# Redesigning a nanobody against a PadR-family regulator

The target was a transcription regulator PadR N-terminal domain-containing protein from unclassified Theionarchaea.

Target sequence: MLSFHDGLILMLLAQKEMYGYELMKSLGEFTSGIYEPKSGTLYPALKRLEKRGLISSRMREVEGNTLKYYRITDKGKKRLERMWTIISRIQGLRSKIGV

Starting nanobody, numbered sequentially along the chain: EVQLVESGGGVVQPGRSLRLSCAASGFTLSEYFMHWVRQAPGKGLEWIGNIFGEDPPIYNPSLKSLVTISRDDSTNTLYLQMNSLRAEDTAIYYCARSLDPIQGVYVNAKYFDSWGKGTLVTVSS

Modelled complex:
Amino acid sequence: MLSFHDGLILMLLAQKEMYGYELMKSLGEFTSGIYEPKSGTLYPALKRLEKRGLISSRMREVEGNTLKYYRITDKGKKRLERMWTIISRIQGLRSKIGV
Amino acid sequence: EVQLVESGGGVVQPGRSLRLSCAASGFTLSEYFMHWVRQAPGKGLEWIGNIFGEDPPIYNPSLKSLVTISRDDSTNTLYLQMNSLRAEDTAIYYCARSLDPIQGVYVNAKYFDSWGKGTLVTVSS
């Protein structure tokens, strides 16, 4: 089972390939500041996701610098589909308990 | 506040070794990518290498055999060991922090969010 934060990472990378700063910024914006990991938190999570084959990385040259970019894999997309099922059930449960 | 203070620079004879220190405060070194970068007169910012977390250091390939980067987490201090120094190693040496694993031969300062003031190393007879 993916952690909630790992699922957010996968969802953002499913939109486009990002380097770490872009991903940190996107996580912070998407969660309204609730989850904005820095390097010491984000990169271990990315390393675990890559080891599981859910994301992959490559080096790209940007303005003379070489940066590491991450993208979701097909395996990552399949894992994300399972998470969507759970999110849908949570949304349905909220309606039932809120009545 | 984030602060980086380099020390250990000075005049050294060709062929000698030198160790530079970078004392960090306001953050934990191991949680960020920490780099050594140097700038010779009239030159760009030449990347020496970086260290992050428990990973082995990564080096500029042209300097790899001459340098060693290490970190002492108990004193929050970054080190650069330089061996077999040459006149072309004369430069201002900086420690720098980044959020990403930045590499290159020459680097753009915009991708580093904190810099020290630098320490001058002069290799001269």

All structures and outcomes here were computed rather than measured, so real binding may differ.

## 1. Positions 102, 107 and 111

Three changes came together in the binder's CDR3 loop: I to F at position 102, V to H at position 107 and Y to K at position 111. The result was a large predicted loss. All the original residues had rested against target N65, and binder Y111 had also touched target L67 and hydrogen-bonded to E63. The variant could not be placed reliably, leaving the cause unclear, and the starting sequence remained the working design.

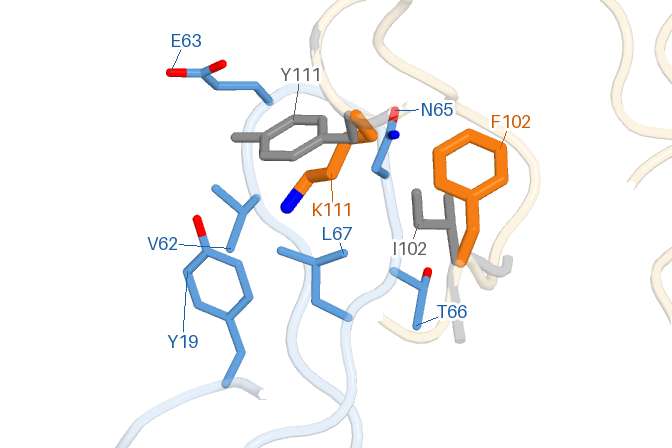
Y to K at position 111 and I to F at position 102, overlaid on the earlier pose, with old side chains gray, new ones orange and target residues, including E63, N65 and L67, blue. Dashes in these pictures mark polar contacts in a single prediction; the description keeps to bonds found in a majority of the models.

## 2. Position 107

On its own, V to T at position 107 was predicted to weaken binding and was dropped. Threonine resembles valine in shape but replaces a methyl group with a hydroxyl. The spot against target N65 may prefer a nonpolar surface, though there was no dependable structure to confirm this.

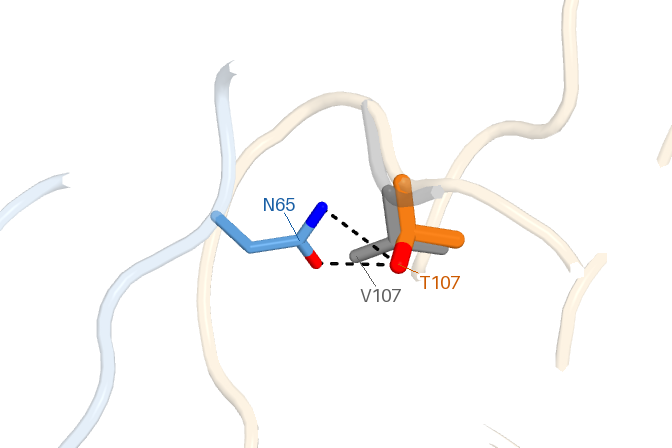
V to T at position 107, beside target N65.

## 3. Position 101

Changing P to F at position 101, in CDR3, gave a predicted gain. Proline had lain against target Y43 and K68, whereas phenylalanine touched K68 and M59, both on the target's strands. Its ring plausibly suited the greasy methionine and the hydrocarbon stem of the lysine. Although binder D100 lost contact with target Y19, and binder Y111 its hydrogen bond to target E63, F101 entered the working design.

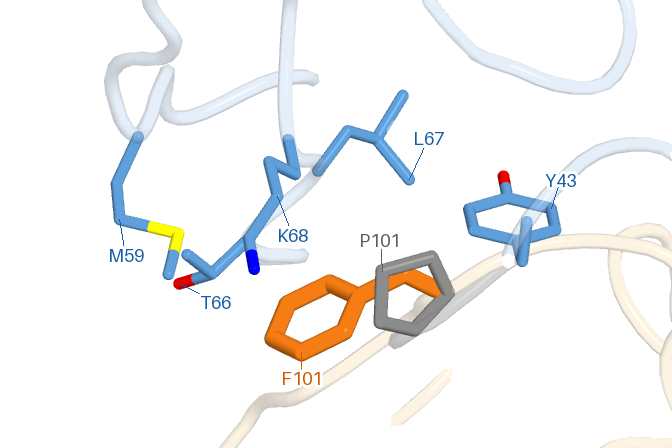
P to F at position 101, near target Y43, M59 and K68.

## 4. Positions 31, 101 and 103

This variant combined E to N at position 31 in CDR1, F to D at position 101 and Q to H at position 103. It brought a large predicted loss and was set aside. Binder E31 and Q103 had made backbone hydrogen bonds with target G40 and T66, respectively. Putting a charge beside target M59 may have been costly, but without a trustworthy pose no single change could be blamed.

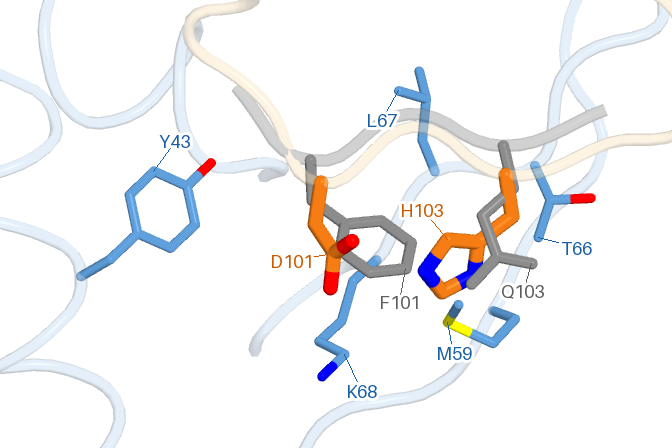
F to D at position 101 and Q to H at position 103, near target M59, T66 and K68.

## 5. Positions 101 and 110

Together, F to Y at position 101 and K to N at position 110 were predicted to weaken binding sharply, and neither was kept. Tyrosine still touched target M59 and K68, and binder Q103 now reached M59 too. Binder K110, however, had formed a salt bridge with target E63, while the shorter, neutral asparagine found no lasting partner. Losing that charge pair seemed the likelier cause, although the added hydroxyl could have contributed.

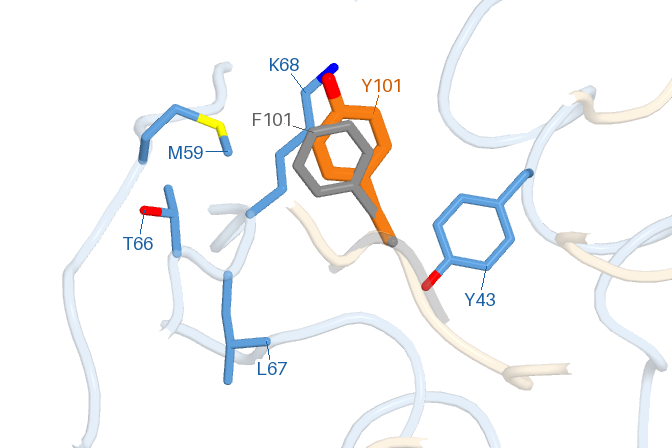
F to Y at position 101, beside target M59 and K68.

## 6. Position 100

A predicted loss followed from D to Y at position 100 in CDR3. Aspartate had hydrogen-bonded to target Y43 and to the backbone of G20 and Y21, at the start of a helix, where exposed amide groups often welcome a negative charge. Tyrosine touched those residues, plus Y19 and L67, but made none of the bonds. Binder Y111 regained its bond to target E63, while other CDR3 packing was lost. Bulk apparently could not replace the polar fit, so D100 stayed.

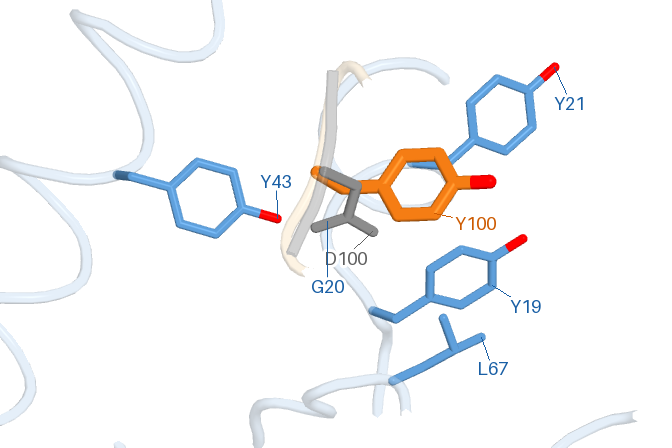
D to Y at position 100, among target Y19, G20, Y21, Y43 and L67.

## 7. Positions 99 and 101

Pairing L to D at position 99 with F to M at position 101 produced a large predicted loss, leaving the working design unchanged. Binder L99 had nestled against Y21 and M24 on a target helix. Burying a carboxylate there would probably be expensive, but the variant had no reliable pose, and the methionine's share was unknown.

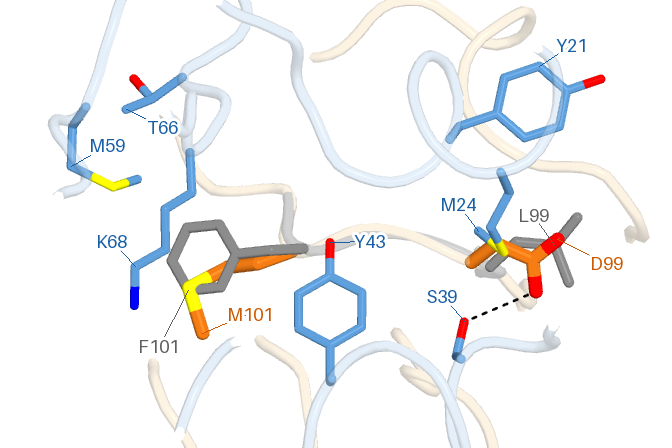
L to D at position 99 and F to M at position 101, near target Y21, M24, M59 and K68.

## 8. Positions 33 and 52

F to W at position 33 in CDR1 and F to W at position 52 in CDR2 were jointly predicted to weaken binding greatly. Both phenylalanines had sat against target S39 and Y43, with binder F52 also covering target G40. The larger rings may have crowded this helix, though no convincing complex emerged to show it. Both changes were discarded.

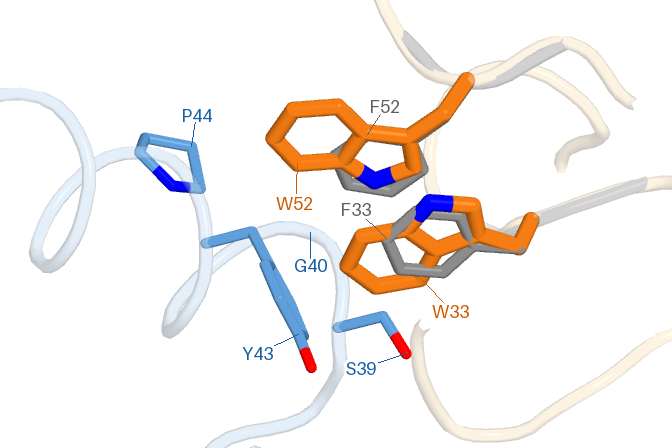
F to W at positions 33 and 52, overlaid on the earlier pose, with target S39, G40, Y43 and P44.

## 9. Positions 100, 101 and 103

Next came D to Y at position 100, F to I at position 101 and Q to S at position 103. The predicted loss was large, and none was carried forward. Tyrosine at 100 had already been unfavorable alone, and here the ring facing target M59 and K68 was removed as well. The variant's placement was too uncertain to explain more.

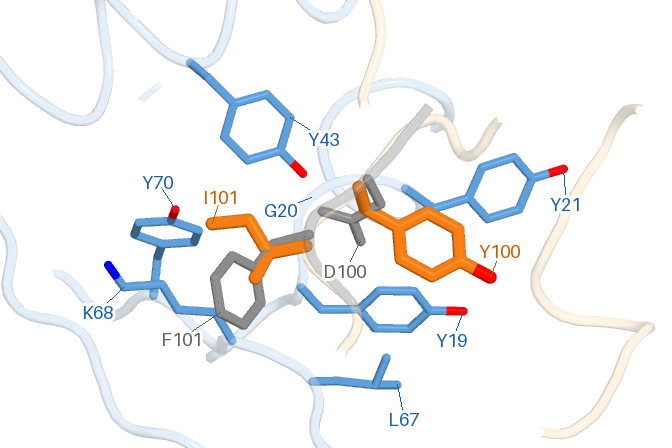
D to Y at position 100 and F to I at position 101, near target G20, Y21, Y43 and K68.

## 10. Positions 102 and 111

The combination of I to V at position 102 and Y to W at position 111 was predicted to strengthen binding. Valine stayed against target N65 but no longer reached L67. Tryptophan retained tyrosine's contacts with target N65 and L67, extended to V62 and hydrogen-bonded to N65.

Nearby, binder Y106 gained a backbone hydrogen bond to target N65, while binder V107 and K110 settled against target N65 and E63, respectively. A broad ring with a hydrogen-bond donor plausibly suited this partly polar surface, although neither change was tested alone. Both joined the working design.

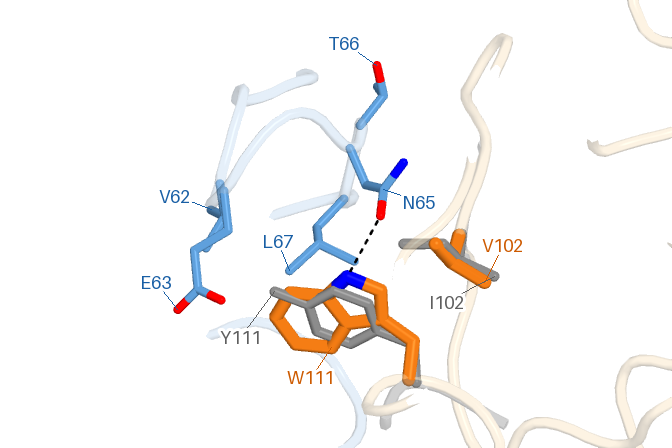
Y to W at position 111 and I to V at position 102, beside target V62, N65 and L67.

## 11. Position 103

Q to T at position 103 left predicted binding about the same. Both residues made a backbone-to-backbone hydrogen bond with target T66, which probably explained why the side chain mattered little. The working design kept glutamine.

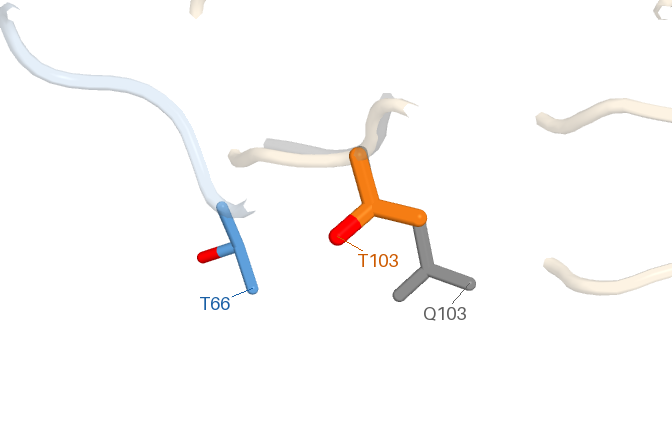
Q to T at position 103, beside target T66.

## 12. Position 33

With F to L at position 33, binding was predicted to weaken. Leucine still met target Y43 but lost S39. Binder F52 also lost contact with that serine, as did the backbone hydrogen bond from binder L99. New contacts elsewhere, including binder Y32 against target S39, apparently did not compensate. The ring may have helped seat its neighbors on the helix, and it was retained.

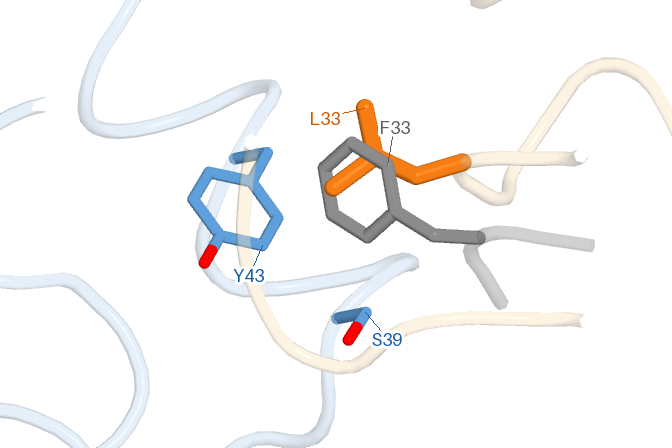
F to L at position 33, with target S39 and Y43.

## 13. Position 52

F to G at position 52 caused a large predicted loss and was rejected. Lacking a side chain, glycine kept none of the ring's contacts with target S39, G40 and Y43. The hydrogen bonds from binder L99 to target S39 and from binder D100 to target Y43 also disappeared, suggesting that this CDR2 ring helped hold CDR3 against the target.

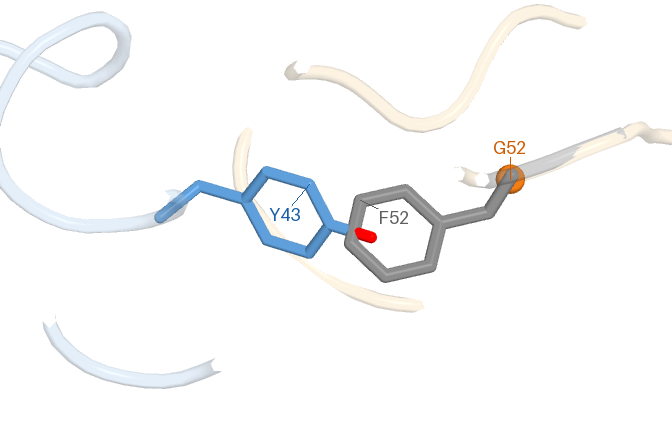
F to G at position 52, with the earlier binder overlaid on the new pose, beside target Y43.

## 14. Position 108

Neither a clear predicted gain nor a loss came from N to I at position 108 in CDR3. The backbone hydrogen bond to target N65 survived, and isoleucine added contact with E63. A hydrocarbon beside that charged loop residue seemingly offered little, and asparagine stayed.

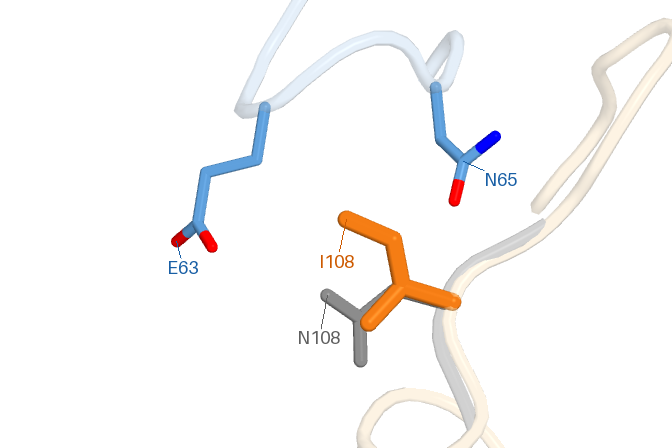
N to I at position 108, with target E63 and N65.

## 15. Positions 99, 101 and 103

This variant carried L to W at position 99, F to L at position 101 and Q to M at position 103. It yielded a predicted gain and became the working design.

Binder L99 had touched target Y21 and made a backbone hydrogen bond to S39. Tryptophan preserved these, spread across target G20, M24, K38, S39, L42 and Y43, and hydrogen-bonded to the backbone of P37. Binder L101 kept target K68 but gave up M59 and L67, while binder M103 added packing to its backbone bond with target T66. Filling the space between the target's helices looked like the main benefit, but the changes were not tested separately.

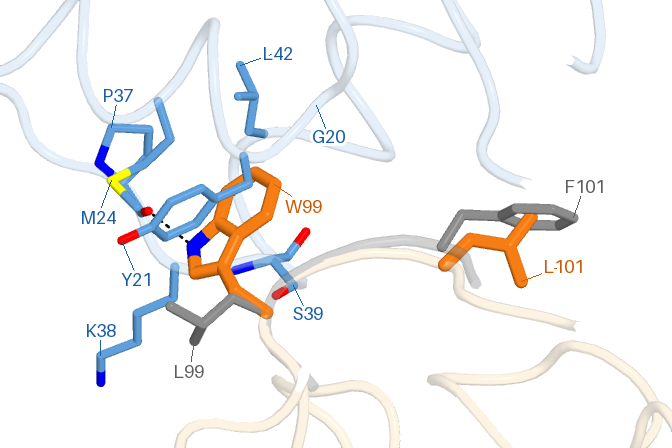
L to W at position 99 and F to L at position 101, with target Y21, M24, P37, S39 and L42.

## 16. Positions 100 and 111

D to S at position 100 and W to M at position 111 were predicted to weaken binding severely, so neither was adopted. Serine still hydrogen-bonded to target Y21 and Y43, but lost G20 and carried no charge. Methionine remained against target Y19, N65 and L67, but missed V62 and the hydrogen bond to N65. Bonds from binder W99 to target P37 and binder Y106 to target N65 vanished too, suggesting that both patches had loosened.

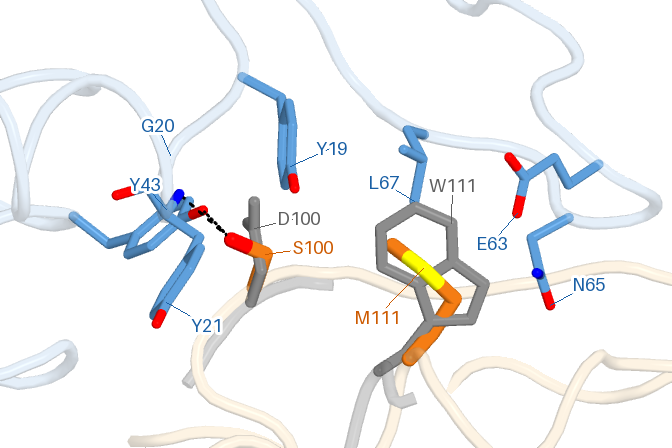
D to S at position 100 and W to M at position 111, near target G20, Y21, Y43, N65 and L67.

## 17. Positions 99 and 110

W to P at position 99, together with K to R at position 110, gave a predicted loss and was not retained. Arginine preserved the salt bridge with target E63. Proline kept only contact with target Y21 and the backbone bond to S39, and binder Y32 parted from target K38. The missing tryptophan surface was therefore the more likely explanation.

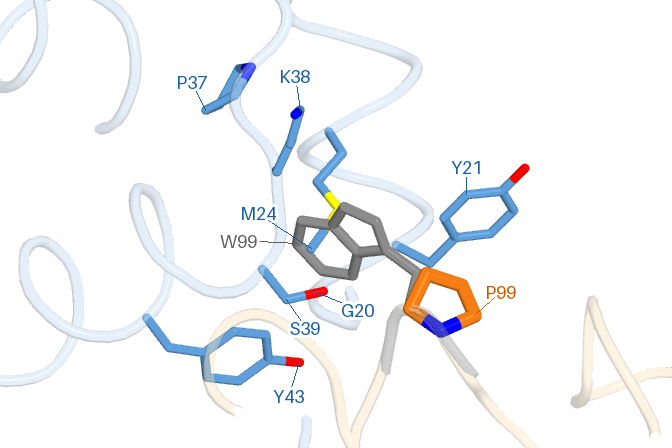
W to P at position 99, among target Y21, M24, P37, K38 and S39.

## The resulting design

The best design overall was variant 15: EVQLVESGGGVVQPGRSLRLSCAASGFTLSEYFMHWVRQAPGKGLEWIGNIFGEDPPIYNPSLKSLVTISRDDSTNTLYLQMNSLRAEDTAIYYCARSWDLVMGVYVNAKWFDSWGKGTLVTVSS

It represented a large predicted gain over the start, with moderate confidence in the modelled interface. Its changes all lay in CDR3: L to W at position 99, P to L at position 101, I to V at position 102, Q to M at position 103 and Y to W at position 111.

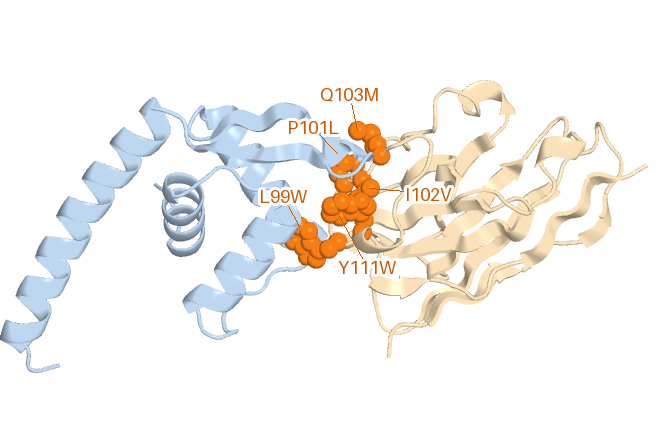
The whole final complex, with the target pale blue, the binder pale orange and side chains that differ from the start as orange spheres.

## What this target wants from a binder

Against the target's helices, the predictions favored aromatic packing around a small polar anchor. Binder F33 and F52 covered the surface around target S39 and Y43, binder W99 reached between the helices, and binder D100 hydrogen-bonded to target G20, Y21 and Y43.

Along the target's strands and their connecting turn, they favored designs with tryptophan at binder position 111, valine at 107 and a positive charge at 110 facing target E63. Position 101 appeared to suit a hydrophobic side chain against target K68. Positions 103 and 108 bonded through their backbones and each tolerated a different side chain.

The predictions argued against shrinking the ring at 33 or 52, placing tyrosine at 100 or putting threonine at 107. With less certainty, because the changes came in combinations, they also disfavored enlarging both rings, placing aspartate at 99 or 101, removing the charge at 110 and giving up the tryptophan at 99 or 111.